The site on this target, a thioesterase domain-containing protein from Myxococcia, posed a problem of mixed chemistry. Nonpolar methionine, isoleucine and valine side chains lay among acidic and basic ones, on a surface assembled from helices, strands and loops. A binder had to cover the nonpolar groups without stranding the charges or backbone groups beside them. All structures and outcomes described here were computed, and none rests on a measured affinity.

Target sequence: MDATIMSLMRPDIRLAEGGRSELRFEARPEFTIPGGSVQGGIVAVWLDMAMAVAGEGSFSTADLQLQILRPVREGPFDALGSIVREGRRIVFAEAELRAPDGTVLARGRQTAVPVAQTPAP

Starting sequence of the 81-residue minibinder: ITEEEYRKGLARYYVQIMIRAARKHGHGELVESLKRFLKHYETAPPSLVASFMELASKMNSGEVSDDNEIIARAKEVIRAQ

Computed backbone of the complex, before any changes:
């Protein structure tokens, strides 16, 4: 029953309110590449989840962009999501991944389409 | 985090989604009840928290995904109080 991206990634959802979110993730060994960095696609999943949580599951991603600014190593990491604009036909959202000291490790943004039902994030 | 801590975070998130569904379909009394639960989450009765955890799990798995079913199930949880 609980075999979803939520159960796989196991975010610690610390905030989900007012078009904002804060999710905490761990650098689990199965998400890393040689050298110990979290694989870039996993970072994209984390940031997309942060944006989805900020939007309360009200939209579906049409375009997702990621910049990894620094190696994502050790953890834990805070993914901070925000709804930038929510219109009738288009949603803009963004997120940052931060190290414990506040250093921004990655940024994400997306353009999305509102959905008629409330999907799982 | 522990399984319990993870599920609590998930439950709180899915209650926000229940609120969105209830508001969208004009169920104002349910909206206010769910908001009250979230405001007092840390002191809510354990049985109420457990019932919302169960509903949240079904929403997360996709077993419950239709807004009308979400609303009906959330009303049942509230009424059991």
């Amino acid at each position: 029953m609980d075999a979803t991206i939520m159960s796989l990634m196991r975010p610690d959802i610390r905030l989900a309110e007012g078009g904002r979110s804060e999710l905490r993730f761990e650098a689990r060994p199965e998400f890393t590449i040689p050298g110990g960095s979290v694989q870039g696609g996993i970072v994209a999943v984390w940031l997309d989840m942060a944006m989805a949580v900020a939007g309360e599951g009200s939209f579906s991603t049409a375009d997702l962009q990621l910049q990894i600014l620094r190696p994502v190593r050790e953890g834990p990491f805070d993914a901070l999501g925000s709804i930038v604009r929510e219109g009738r036909r288009i949603v803009f959202a963004e997120a940052e991944l931060r190290a414990p000291d506040g250093t921004v490790l990655a940024r994400g943004r997306q353009t999305a389409v509102p959905v008629a039902q409330t999907p799982a994030p | 985090i522990t399984e319990e801590e993870y599920r609590k975070g998930l439950a709180r998130y899915y209650v926000q989604i229940m609120i969105r569904a209830a508001r969208k379909h004009g169920h104002g009394e349910l909206v206010e009840s769910l908001k009250r639960f979230l405001k007092h989450y840390e002191t809510a009765p354990p049985s109420l928290v457990a019932s919302f955890m169960e509903l949240a799990s079904k929403m997360n798995s996709g077993e419950v995904s239709d807004d009308n079913e979400i609303i009906a199930r959330a009303k049942e949880v509230i009424r059991a109080q």

In the starting model, the binder's first helix supplied most of the interface. Its Glu3 paired with target Arg10, its Tyr6, Leu10 and Tyr13 gathered around target Met6, and its Arg20 reached target Glu56 and Glu86. Each design was made from the best one so far, called the template, and was compared with it.

The outcome of Asn60 to Met with Ser61 to Leu was no real change in predicted binding. In the binder's third helix, Asn60 had hydrogen-bonded to target Asp2 and Thr4 and rested against target Met6. Methionine kept only the Met6 contact, while position 61 exchanged a faint touch on target Thr4 for packing against target Asp2. The added packing may have offset the lost hydrogen bonds. Neither replacement was kept.

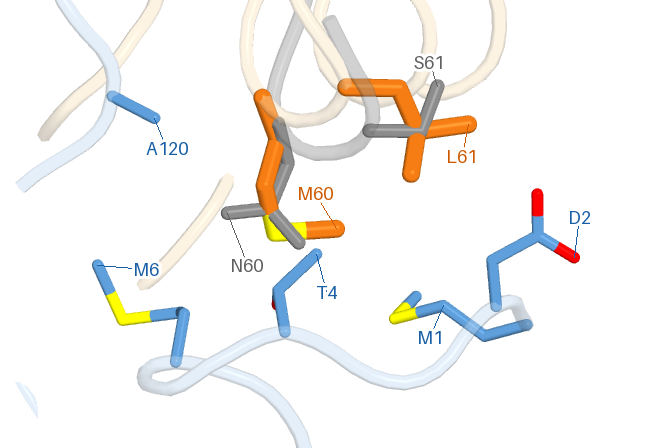
Asn60 to Met and Ser61 to Leu near target Asp2, Thr4 and Met6, with old side chains in gray, new ones in orange and target residues in blue. Throughout, dashed lines are the polar contacts of just the one model drawn; the description keeps to bonds found in a majority of the models.

With Arg20 to Glu and Met59 to Gly introduced, predicted affinity fell sharply, and the binder could not be placed reliably. Arg20 had formed salt bridges with target Glu56 and Glu86 and a hydrogen bond with target Ser58, so glutamate would have brought a negative charge to an acidic patch. Met59 had no consistent target contact, but glycine could have loosened the third helix. Repulsion was a plausible cause, although the effects were not separated. The template was unchanged.

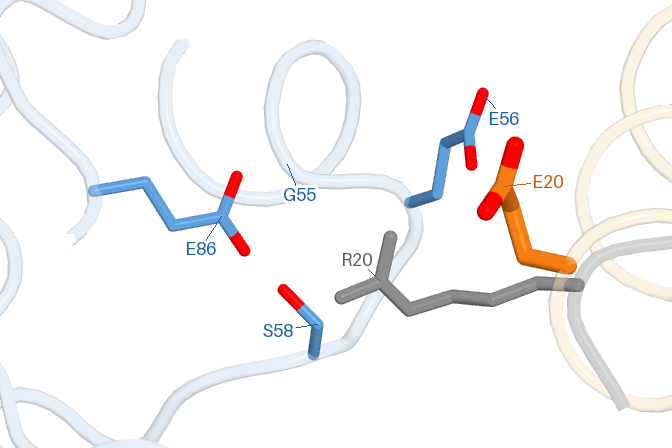
Arg20 to Glu, laid onto the template's pose, near target Glu56, Ser58 and Glu86.

With Asn60 to Asp in place, the binder was predicted to outbind the template. Aspartate gave up the hydrogen bond to target Asp2, kept the one to target Thr4, and packed against both Thr4 and Met6. A carboxylate is a strong acceptor for a threonine hydroxyl, which may have made this contact more favorable despite the acidic target residue nearby. This design became the template.

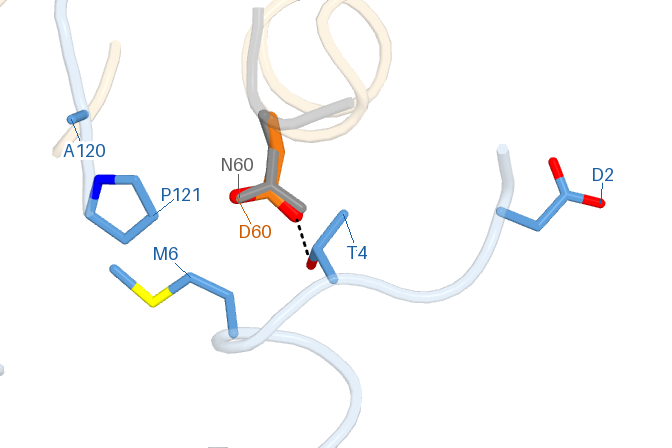
Asn60 to Asp near target Asp2, Thr4 and Met6.

Glu3 to Asp together with Asp67 to Glu produced a gain in predicted binding. The shorter acid at position 3 preserved the salt bridge to target Arg10. In the fourth helix, Asp67 had leaned on target Gln117, whereas Glu67 only grazed that residue and Ala116. Elsewhere, binder Ile1 gained a backbone hydrogen bond to target Arg10, and binder Tyr13 reached target Ala16. The shorter bridge may have drawn the start of the binder closer, but neither replacement could be credited alone. Both were carried forward.

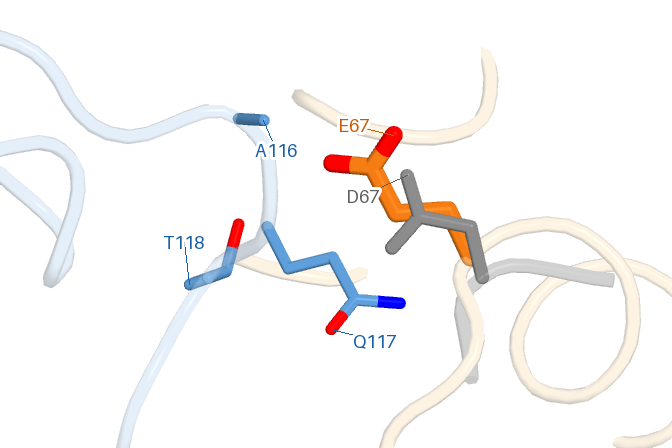
Asp67 to Glu near target Ala116, Gln117 and Thr118.

When Tyr13 to His and Ala50 to Glu were introduced, computed affinity rose. Tyr13, midway along the first helix, had touched target Met6, Ile13, Ala16, Val53 and Glu56. The smaller histidine retained Ile13, Val53 and Glu56, and neighboring binder Arg12 came to rest on target Leu15. Position 50, in the third helix, stayed clear of the target. A compact, polar ring may have suited this boundary between nonpolar and acidic groups, though an indirect contribution from Glu50 remained possible. Both replacements entered the template.

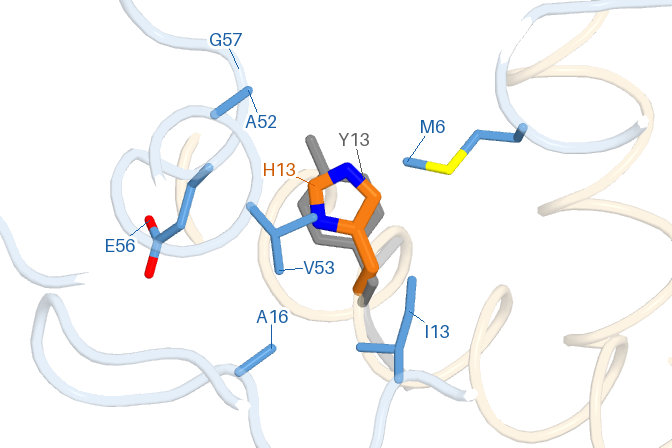
Tyr13 to His near target Met6, Ile13, Val53 and Glu56.

The design carrying Tyr41 to Leu appeared in the predictions to bind better than the template. Neither side chain at this loop position held a contact with the target, and the packing of binder Arg12 on target Leu15 was lost. The contacts therefore did not explain the gain, which may have arisen within the binder's own fold. Leu41 was retained.

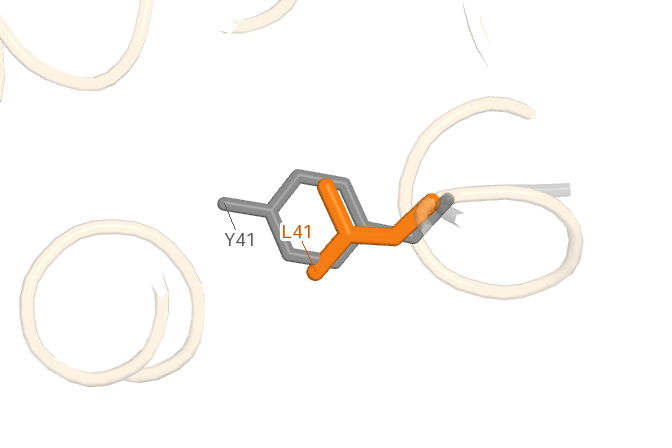
Tyr41 to Leu, with no target residue close enough to be drawn.

The result of Leu10 to Tyr with His13 to Met was a large loss of predicted binding, with no dependable model of the complex. Binder Leu10 had lain against target Met6, and His13, a helical turn away, against target Val53 and Glu56. Tyrosine could have crowded Met6, while methionine removed a polar ring from beside the glutamate. Either or both could have been responsible, and the pair was discarded.

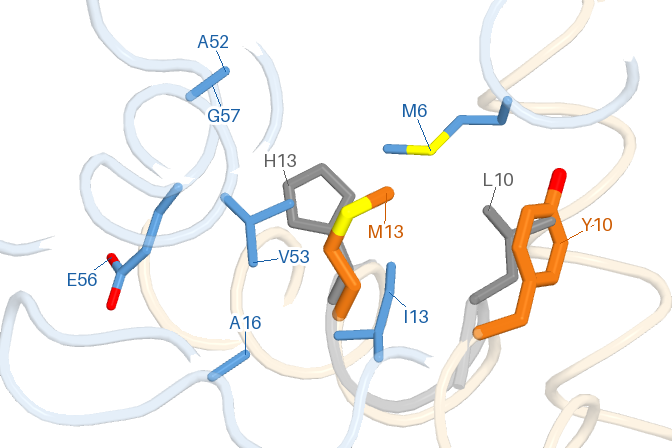
Leu10 to Tyr and His13 to Met, laid onto the template's pose, near target Met6, Ile13, Val53 and Glu56.

With Ala21 to Leu and Lys24 to Arg introduced, predicted affinity held steady. Both positions lay toward the end of the first helix, and position 21 did not engage the target as either residue. Lys24 had brushed target Gln117, whereas arginine hydrogen-bonded to the backbone of target Thr118. That bond, near the target's tail and probably exposed to water, seemed to add little. The template stayed as it was.

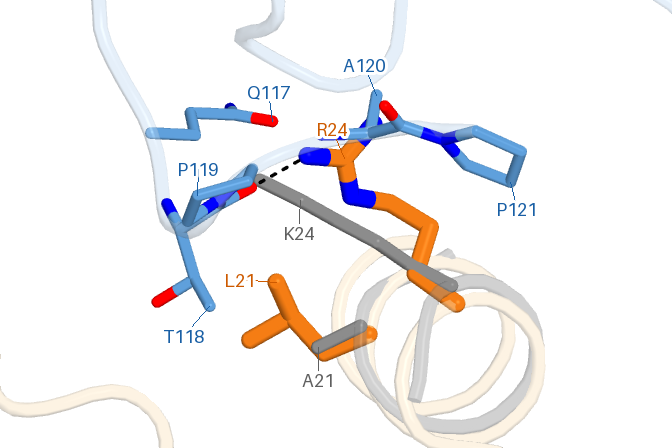
Ala21 to Leu and Lys24 to Arg near target Gln117, Thr118 and Pro119.

With Ile17 to Tyr in place, the binder was predicted to fall far short of the template, and its position on the target became uncertain. Ile17 had packed against target Glu56 from between binder His13 and Arg20, on the same helical face. A long, rigid aromatic side chain probably did not fit there and may have pushed those neighbors away from their partners. Isoleucine was kept.

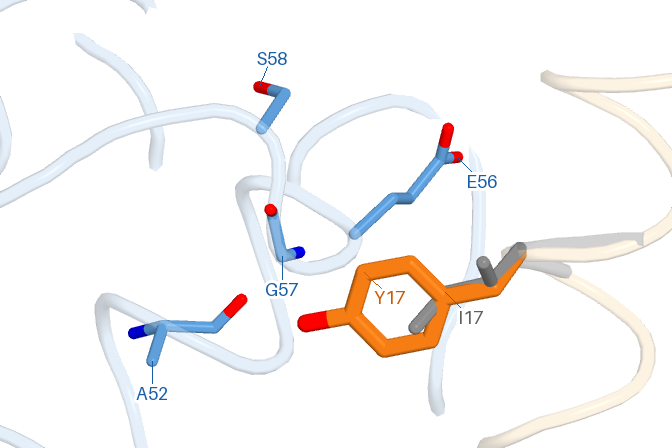
Ile17 to Tyr, laid onto the template's pose, near target Ala52, Glu56, Gly57 and Ser58.

Ala21 to Leu on its own brought no real change in predicted binding. The leucine again found no lasting partner on the target, and although binder Arg12 regained its contact with target Leu15, no benefit followed. This result also suggested that the earlier pairing with Arg24 had not concealed large opposing effects. The replacement was not adopted.

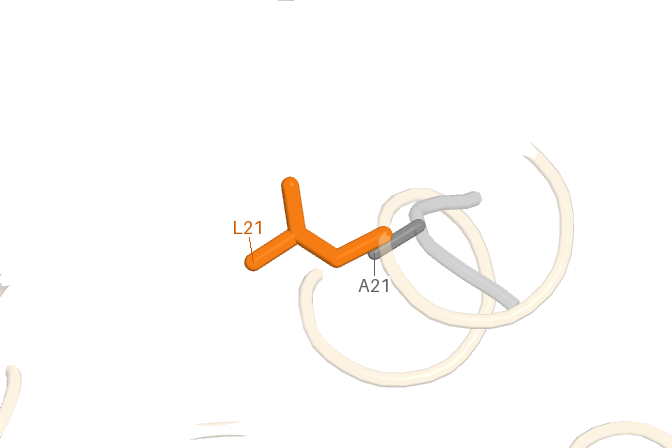
Ala21 to Leu, with no target residue near enough to be shown.

After Asp3 to Asn was introduced, computed affinity dropped steeply, and no trustworthy binding arrangement emerged. Asparagine has nearly the shape of aspartate but lacks the charge needed for the salt bridge to target Arg10. Both glutamate and aspartate had supported that bridge, so negative charge was most likely the essential property at this position. Asp3 remained.

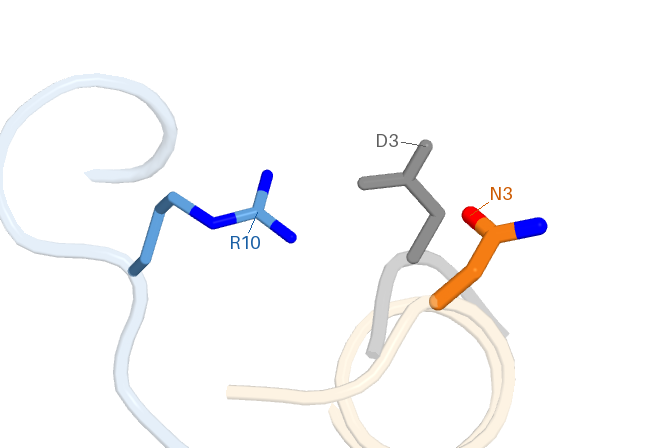
Asp3 to Asn, laid onto the template's pose, near target Arg10.

Carrying Gln16 to His and Lys24 to Arg, the binder was predicted to underperform the template. Gln16 had hydrogen-bonded to the backbone of target Ala16 and packed against Ala16 and Glu56. Histidine kept those interactions and added target Glu17, while Arg24 settled against target Gln117, so no lost contact at either position accounted for the decline. Because Arg24 had been tolerated earlier, suspicion fell on His16, whose ring may have made the backbone bond with poorer geometry than a flexible amide. Neither replacement was kept.

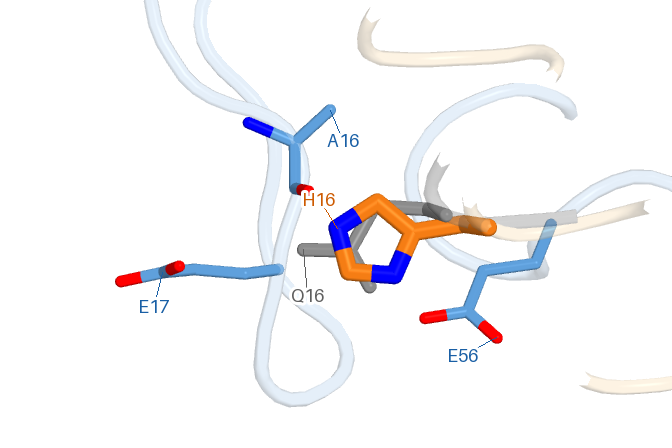
Gln16 to His near target Ala16, Glu17 and Glu56.

The outcome of Thr2 to Asp was a large loss of predicted binding, and the complex could not be modelled with confidence. Thr2, in the loop leading into the first helix, had made only glancing contact with target Arg10. An acid beside an arginine might have been expected to help, and the contacts offered no explanation. Aspartate may have disturbed the start of the helix or competed with binder Asp3. Threonine was retained.

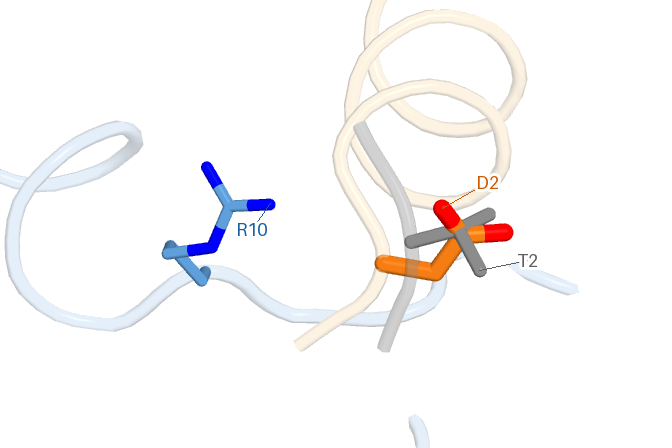
Thr2 to Asp, laid onto the template's pose, near target Arg10.

With Leu10 to Thr and His13 to Tyr introduced, predicted affinity fell markedly, leaving no reliable placement. Tyr13 had been compatible with the modelled interface in earlier templates, which pointed toward position 10 without isolating it. Threonine is shorter, more polar and less suited to a helix than leucine, and it probably covered target Met6 poorly. Any advantage of His13 beside target Val53 and Glu56 would also have been forfeited. The pair was rejected.

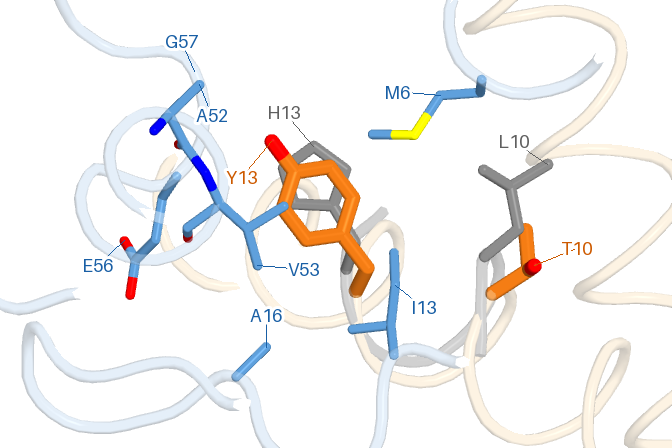
Leu10 to Thr and His13 to Tyr, laid onto the template's pose, near target Met6, Ile13, Val53 and Glu56.

With Leu38 to Ala and His40 to Asn in place, the binder was predicted to outbind the template. Both positions belonged to the second helix, and neither maintained a target contact before or after replacement. The interface contacts did not explain the improvement, although altered packing among the binder's helices was one possibility. The two were carried forward together.

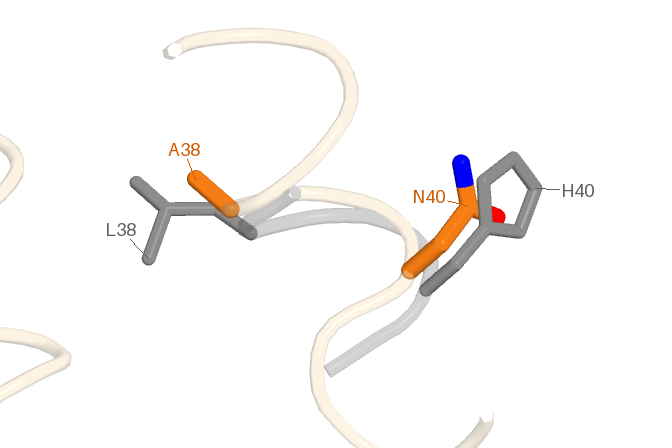
Leu38 to Ala and His40 to Asn, with no target residue within drawing range.

His13 to Gln combined with Arg20 to Leu gave a large loss of predicted binding and no credible bound structure. In this template, His13 lay against target Ile13, Val53 and Glu56, while Arg20 formed a salt bridge with Glu56 and packed on Ser58. Glutamine removed the ring and leucine the positive charge, so both replacements altered the surroundings of Glu56. The result was consistent with a need for Arg20, but both designs lacking it had carried a second replacement. The template was unchanged.

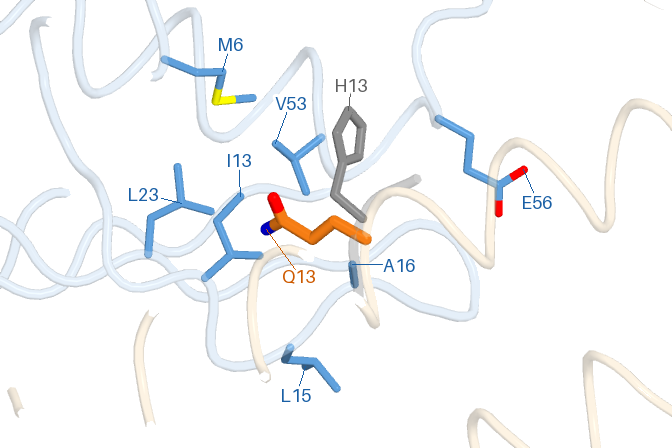
His13 to Gln, laid onto the template's pose, near target Ile13, Val53 and Glu56.

The best design overall was the one that introduced Ala38 and Asn40, and it also carried Asp3, His13, Leu41, Glu50, Asp60 and Glu67. It was predicted to bind far better than the starting design, with a confidently modelled interface.

Final sequence: ITDEEYRKGLARHYVQIMIRAARKHGHGELVESLKRFAKNLETAPPSLVESFMELASKMDSGEVSDENEIIARAKEVIRAQ

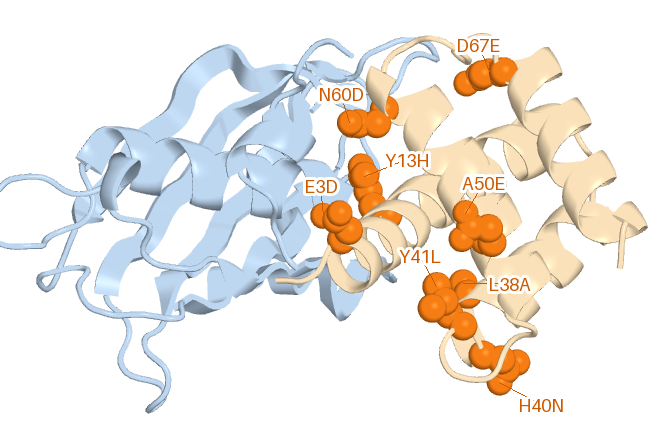
The whole final complex, with the target in pale blue, the binder in pale orange and the side chains that differ from the start as orange spheres.

Taken together, the predictions favored a binder whose first helix ran between opposite charges, with an acid at position 3 for target Arg10 and an arginine at position 20 for target Glu56. Between them, the favored binder residues were leucine at 10 against target Met6, a ring such as histidine at 13 against target Ile13, Val53 and Glu56, and the compact isoleucine at 17 against Glu56. Hydrogen bonds to the target's backbone came from binder Tyr6 (to Met6 and Ser7), Arg12 (to Ile13) and Gln16 (to Ala16), although Tyr6 and Arg12 were never varied. From the third helix, aspartate at 60 was the preferred partner for target Thr4 and Met6.

The predictions disfavored removing the charge at binder position 3, placing aspartate at 2 and placing tyrosine at 17. On the less direct evidence of paired replacements, they also disfavored giving up Leu10, Gln16 or Arg20, or losing the ring at 13. Larger side chains at 21 and 24 brought no predicted benefit, whereas replacements away from the target, at 41 and jointly at 38 and 40, were favored for reasons the contacts did not reveal.